# Tuning a nanobody against an HxlR family regulator

The target is a DNA-binding HxlR family transcriptional regulator from Methanococcus maripaludis. The binder is a 121-residue nanobody that starts with no reliably predicted position on it. Every structure and outcome here is computed, not measured in a lab.

Target sequence: MILKLINKKHVKEILYLLNSADELYFAEICKNIPEAHNGSINRTLQELYDFKMVSKREEGTTKLSKTFYSISILGMESLKFYELEEKLEEKYCTNGPII

Starting nanobody: QVQLVESGGGLVQAGGSLRLSCAASGFTISDRKMWWYRQAPGKEREWVAAIDGRSGDTWYADSVKGRFTISRDNAKNTVYLQMNSLKPEDTAVYYCNVGTLDPRPPGPRYWGQGTQVTVSA

This is the structural model for those sequences.
Amino acid sequence: MILKLINKKHVKEILYLLNSADELYFAEICKNIPEAHNGSINRTLQELYDFKMVSKREEGTTKLSKTFYSISILGMESLKFYELEEKLEEKYCTNGPII
Amino acid sequence: QVQLVESGGGLVQAGGSLRLSCAASGFTISDRKMWWYRQAPGKEREWVAAIDGRSGDTWYADSVKGRFTISRDNAKNTVYLQMNSLKPEDTAVYYCNVGTLDPRPPGPRYWGQGTQVTVSA
């Protein structure tokens, strides 16, 4: 379920990061989300990959390989859920009467 | 300064062809993904095609597969969208876009101003 996945910890930050940067390798992603443990980011990236929200490519040898991640079409389109959530909350959930 | 300038739009009869261009400046397309979107009047912007500047891999929306071809010319720093077998449903403003050059802080993607494609029945 897309909504379940995009609500998981760090998913929003990862998708916006990859949408902005086009492609990053694992260590670059971790540096840009310093509040998260690397193992948590790695597991989250695998879930996103399995759901087709990111793509990946391997570069390097068996000794020192790098995995590069980029946002997919599904990942980019899924950002619309966050945008709609923000719009609704700003318009209807802040100060004001129930109407 | 990153700029994207679309061109090549126009009026064409159904079944006809157009070639759109997206001229990029301020970055090199050969190391980025480049994307085409379109927006018809009263509708939300929808994805059309993408190309990976590194690998040359391409992706297409189902509605355009087999009819549209995305390509690039690295020497001209330009991405193309060859549109064949055009239908009235393809009528829209076509935009290209690219991600930012700097991942921190995350920012909005760069969009061109668009080029109008009108397909008459």

Numbering is sequential along each chain, not by an antibody scheme. All swaps are in the nanobody's binding loops, CDR1 to CDR3.

## Round 1: W35F and G99L

Might this variant be expected to bind more poorly than the start?

Result: Yes, poorer binding is expected. The binder's Trp35 in CDR1 becomes a smaller aromatic, and Gly99 in CDR3 gains a hydrophobic side chain. Neither design docks convincingly, so contacts cannot explain the drop.

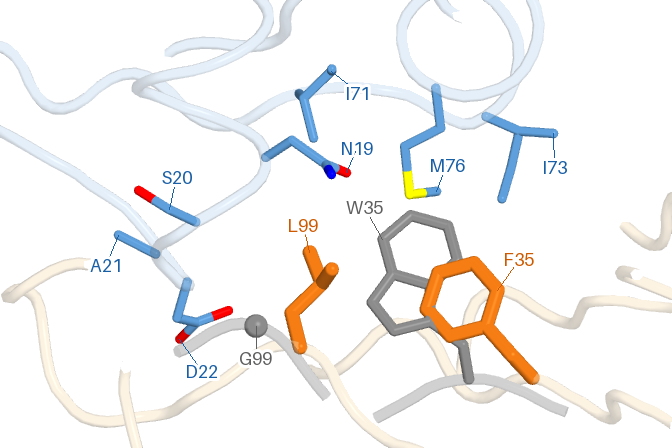
W35F and G99L near target Ser20, Ile73 and Met76, with old side chains gray, new ones orange and target residues blue. These views use one predicted model apiece and draw its polar contacts as dashes; the text counts only contacts that most of the models share.

## Round 2: W35Q and T100E

Do these swaps bring stronger predicted binding than the start?

Result: No, predicted binding weakens. A polar amide replaces the binder's tryptophan ring and CDR3 gains a negative charge, but placement stays uncertain.

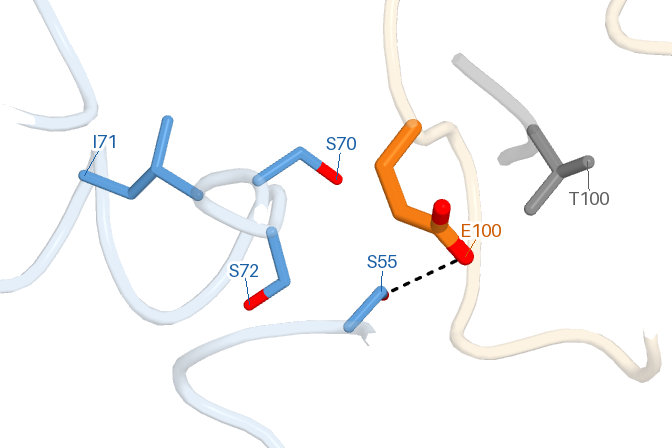
T100E near target Ser70, Ile71 and Ser72, with the old binder laid onto the new pose.

## Round 3: R32N and W35N

Is this variant modelled to bind more tightly than the start?

Result: No, modelled binding is weaker. The binder's CDR1 gives up a positive charge and a large ring, again with no dependable interface to interpret.

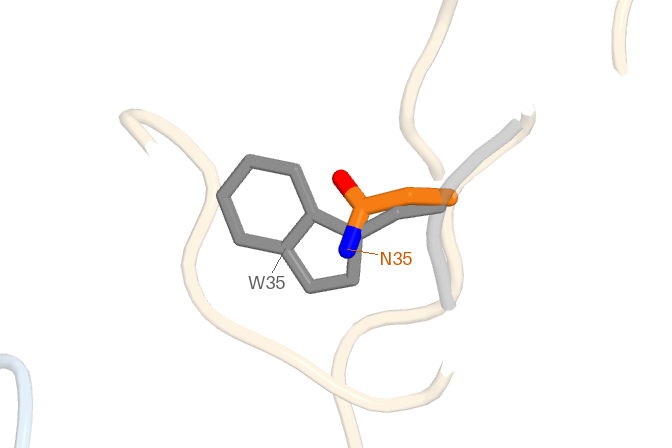
W35N, with the old binder laid onto the new pose and no target residue close enough to draw.

## Round 4: W35Y and T100V

Does this pair strengthen computed binding?

Result: No, computed binding gets weaker. Binder position 35 stays aromatic and position 100 loses its hydroxyl while keeping its shape. Even these mild changes leave the pose unresolved.

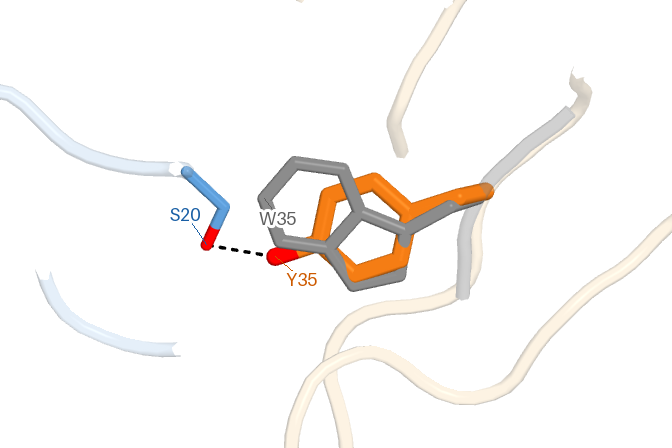
W35Y near target Ser20, with the old binder laid onto the new pose.

## Round 5: R54Q, P103Y and P106T

How would you describe their predicted impact on binding?

Result: Negative, most likely. The binder loses a charge in CDR2 and two stiffening prolines in CDR3. No trustworthy pose emerges, and the start remains the best design so far.

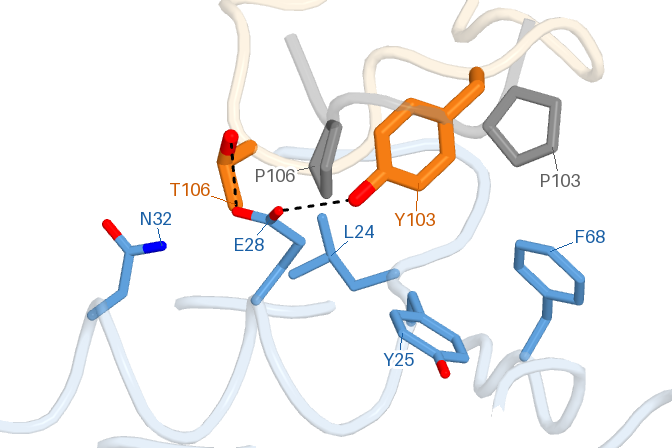
P103Y and P106T near target Tyr25, Glu28 and Phe68, with the old binder laid onto the new pose.

## Round 6: D52N, R104G and P108K

Would moving to this variant improve predicted binding?

Result: Yes, a predicted improvement, and all three swaps carry forward. The nanobody now has a credible pose, with its Asn52 in CDR2 hydrogen bonding to target Glu23. In CDR3, Gly104 only grazes target Tyr16, and Lys108 makes no lasting contact.

Removing a negative charge near the target's acidic Asp22 and Glu23 may ease repulsion, though the swaps are not tested separately.

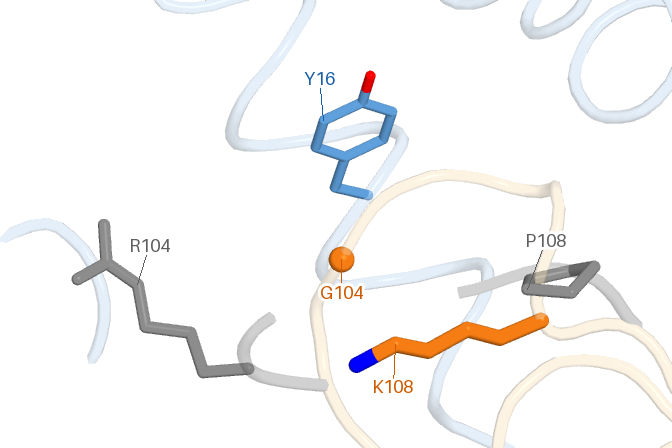
R104G and P108K near target Tyr16, with the old binder laid onto the new pose.

## Round 7: W35N and D102Y

Might this variant be expected to bind more poorly than the best design so far?

Result: Yes, much poorer binding is expected, and the pose becomes unreliable. The binder's Trp35 rested against target Ser72, Ile73 and Met76, whereas its Asp102 only brushed target Ser20. Small, polar asparagine plausibly cannot cover that largely hydrophobic patch, though D102Y may contribute.

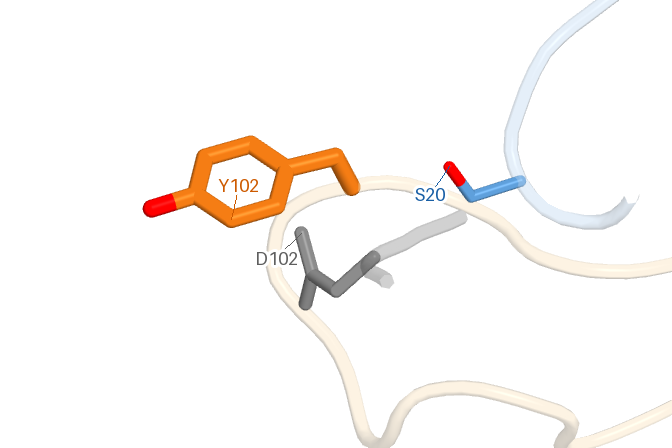
D102Y near target Ser20, with the variant laid onto the earlier design's pose.

## Round 8: S55T, T100S and R109S

Do these swaps bring stronger predicted binding?

Result: No, predicted binding weakens sharply, and no clear pose remains. The binder's Ser55 lay against target Arg57, and its Thr100 against target Ser20. Its Arg109 leaned on target Met76 and hydrogen bonded to that residue's backbone, a reach serine probably cannot match.

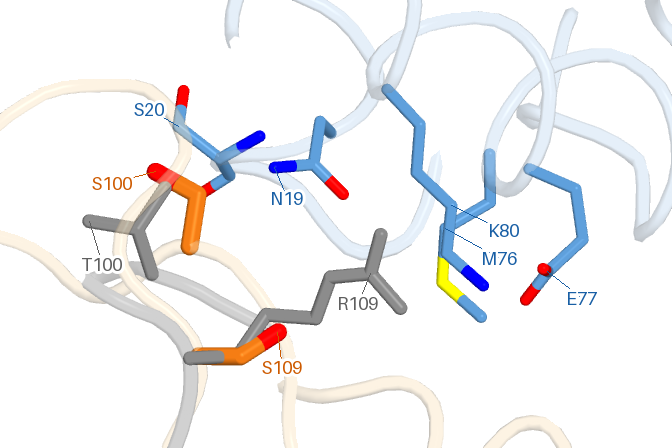
R109S and T100S near target Ser20, Met76 and Glu77, with the variant laid onto the earlier design's pose.

## Round 9: D31Y and T100H

Is this variant modelled to bind more tightly than the best design so far?

Result: No, modelled binding is far weaker. Binder Asp31 in CDR1 skimmed target Asp22, and binder Thr100 sat against target Ser20. With rings at both positions, placement becomes uncertain, and the old contacts do not single out a cause.

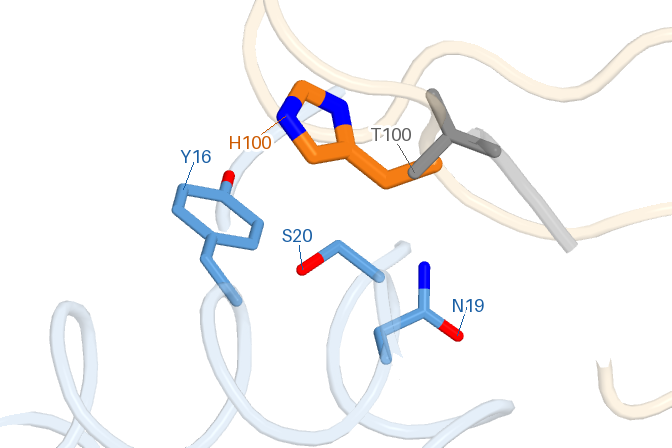
T100H near target Tyr16, Asn19 and Ser20.

## Round 10: T100H and L101N

Does this pair strengthen computed binding?

Result: Yes, computed binding strengthens greatly, and both swaps are kept. The binder's His100 only grazes target Asn19 and Ser20, while Asn101, like the leucine it replaces, just brushes Ser20.

The new contacts appear in CDR1. Binder Asp31 forms a backbone-to-backbone hydrogen bond with target Asp22, and binder Arg32 settles against target Ser20 and bonds to its backbone. The CDR3 changes may let CDR1 seat more closely. Since T100H also appears in round 9, its effect seems to depend on its companion.

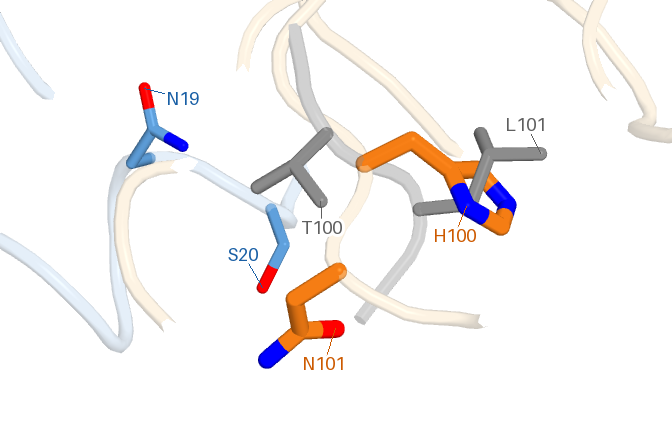
T100H and L101N near target Asn19 and Ser20.

## Round 11: G53N and P105H

How would you describe their predicted impact on binding?

Result: Positive, most likely, and both carry forward. Binder Asn53 in CDR2 keeps glycine's backbone hydrogen bond to target Asp22. His105 in CDR3, like the proline before it, has no consistent target contact.

New hydrogen bonds form elsewhere: binder Arg32 to target Ser20, binder Asn52 to target Ser70, and binder Asn101 to the backbone of target Tyr16. The benefit looks indirect, perhaps through loop shape.

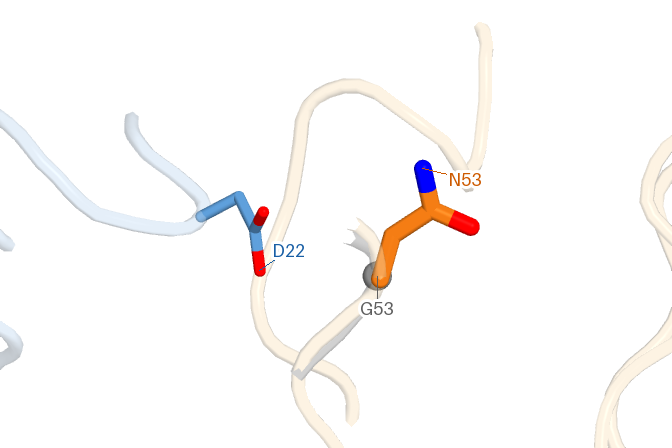
G53N beside target Asp22.

## Round 12: D31A and R54S

Would moving to this variant improve predicted binding?

Result: No, a large predicted setback, with no dependable pose. Binder Asp31 and Arg54 both bonded to target Asp22 through their backbones, which the replacements could do in principle. But arginine also lay against target Glu23 and Phe68, and losing its length and positive charge may matter.

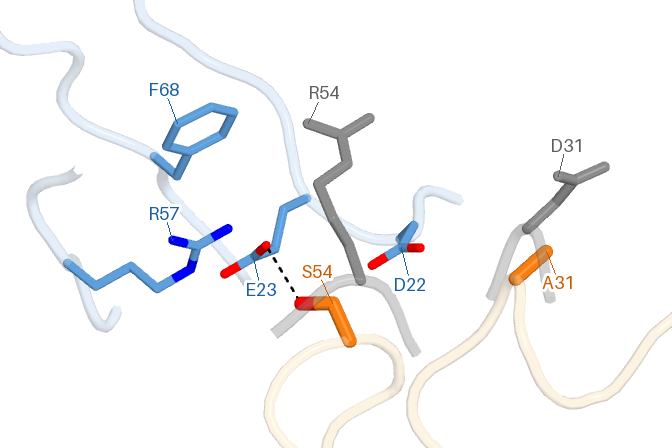
R54S and D31A near target Asp22, Glu23 and Phe68.

## Round 13: K33L and N97I

Might this variant be expected to bind more poorly than the best design so far?

Result: Yes, far poorer binding is expected, and docking turns uncertain. Binder Lys33 in CDR1 paired backbones with target Ala21 and hydrogen bonded to target Ser70 and the backbone of Ile71. Leucine has no amino group to offer, a likely cost. Binder Asn97 in CDR3 had no regular target contact but could support the loop.

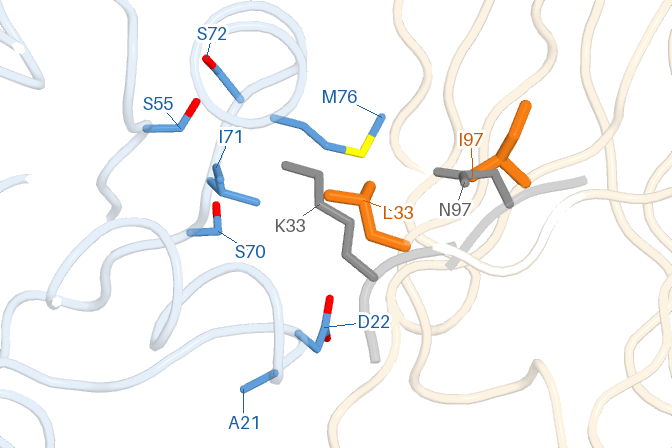
K33L and N97I near target Ala21, Ser70 and Ile71.

## Round 14: R32K and R54Y

Do these swaps bring stronger predicted binding?

Result: No, predicted binding weakens greatly, although the pose holds. Binder Lys32 still touches target Ser20 and bonds to its backbone, but loses arginine's bond to the serine side chain and its contact with Ala21. Binder Tyr54 keeps target Asp22 and Glu23 but loses Phe68.

Hydrogen bonds from binder Lys33 to target Ala21 and binder Asn52 to target Ser70 also vanish. Charge alone may not suffice at position 32, where arginine's broad tip offers more bonding directions.

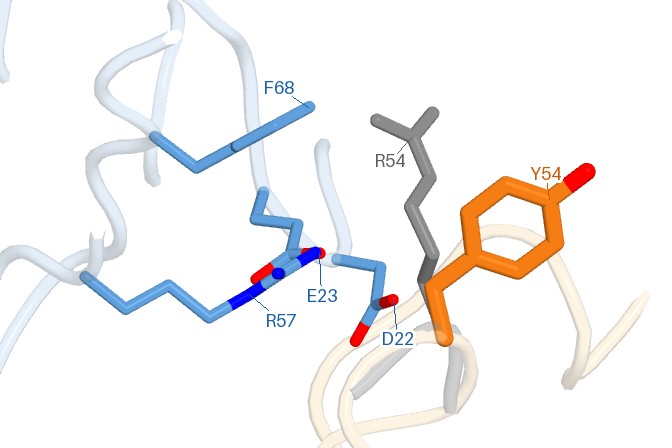
R54Y near target Asp22, Glu23 and Phe68.

## Round 15: N101S, P106L and G107A

Is this variant modelled to bind more tightly than the best design so far?

Result: No, modelled binding is much weaker, with no settled pose. Binder Asn101 hydrogen bonded to target Asn19, Ser20 and the backbone of Tyr16. Binder Pro106 rested on target Tyr16, while Gly107 lightly touched Tyr16, Asn19 and Leu79. Serine may fall short of those partners, and replacing proline and glycine could reshape CDR3.

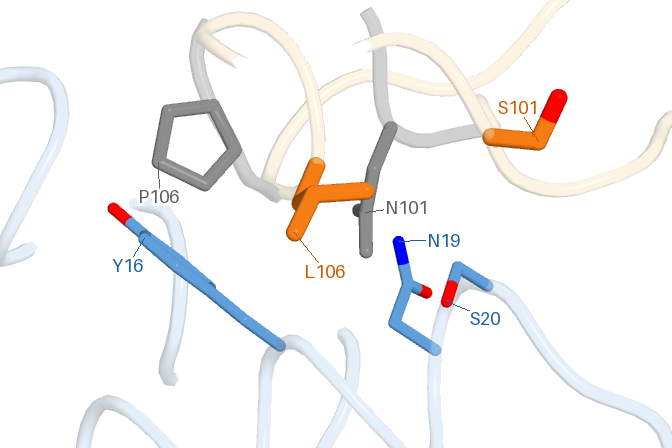
N101S and P106L near target Tyr16, Asn19 and Ser20.

## Round 16: R32N, W35T and N53K

Do these swaps strengthen computed binding?

Result: No, computed binding gets far weaker, and placement is unreliable. Binder Arg32 gripped target Ser20, Trp35 covered the patch around target Ile73 and Met76, and Asn53 bonded through its backbone to target Asp22. Shrinking both CDR1 side chains is a plausible cause, though N53K may share responsibility.

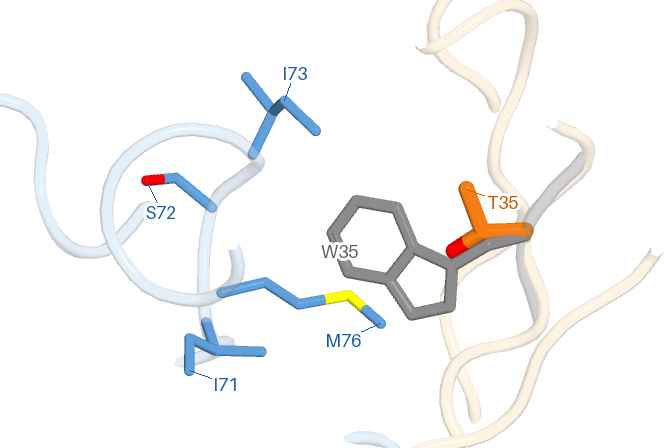
W35T near target Ser72, Ile73 and Met76, with the variant laid onto the earlier design's pose.

## Round 17: K33Y and R109Y

How would you describe their predicted impact on binding?

Result: Strongly negative, most likely, with no convincing pose. Binder Lys33 reached target Ser70 and Ile71, and binder Arg109 lay along target Met76. Rigid tyrosine rings may fit poorly where these flexible, charged side chains sat.

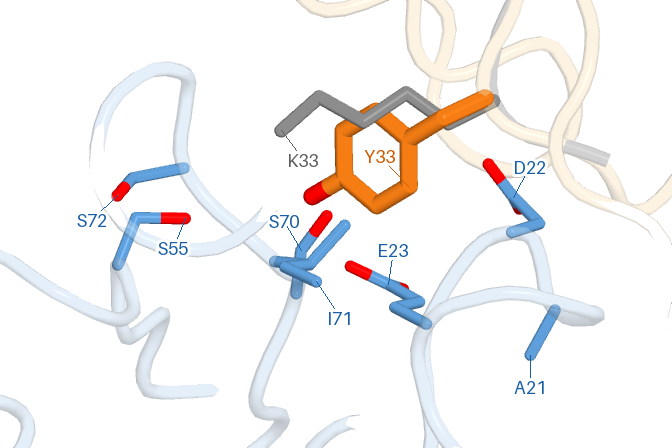
K33Y near target Ala21, Ser70 and Ile71, with the variant laid onto the earlier design's pose.

## The final design

The best design overall comes from round 11 and carries D52N, G53N, T100H, L101N, R104G, P105H and P108K. It is predicted to bind far better than the start, with a confidently modelled interface.

Final nanobody: QVQLVESGGGLVQAGGSLRLSCAASGFTISDRKMWWYRQAPGKEREWVAAINNRSGDTWYADSVKGRFTISRDNAKNTVYLQMNSLKPEDTAVYYCNVGHNDPGHPGKRYWGQGTQVTVSA

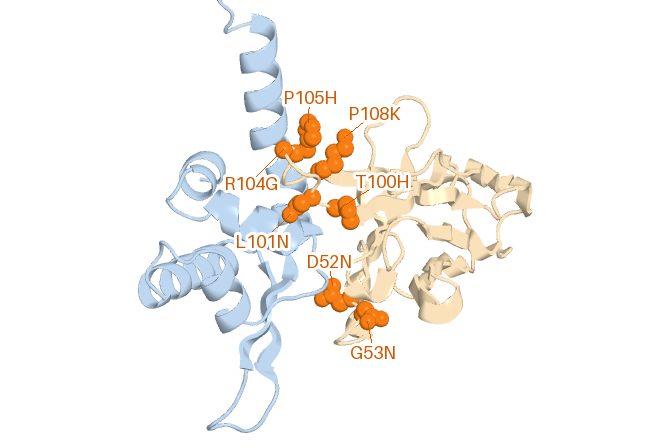
The final complex, with the target pale blue, the binder pale orange and side chains that differ from the start as orange spheres.

## What this target wants

The predictions favor a binder that hydrogen bonds along the target's Ser20 to Asp22 stretch, using the backbones of binder residues 31, 33, 53 and 54. Around these, they favor arginine at binder position 32 for target Ser20, lysine at 33 for Ser70 and Ile71, neutral asparagine at 52 for Asp22 and Ser70, and arginine at 54 for Glu23 and Phe68.

The target's Ile73 and Met76 patch appears to want large side chains, supplied by binder Trp35, Arg109 and framework Trp47. Nearby, framework Tyr37 hydrogen bonds to target Glu77. Along the target's Tyr16 to Ser20 helix, the models favor a polar amide at binder position 101, proline at 106 against Tyr16, and a backbone bond from Lys108 to Asn19.

Avoid shrinking Trp35, replacing Arg32, Lys33, Arg54 or Arg109, or changing Asn101, Pro106 and Gly107 together. Every variant that does so is predicted to bind worse, though grouped swaps leave each position's share uncertain.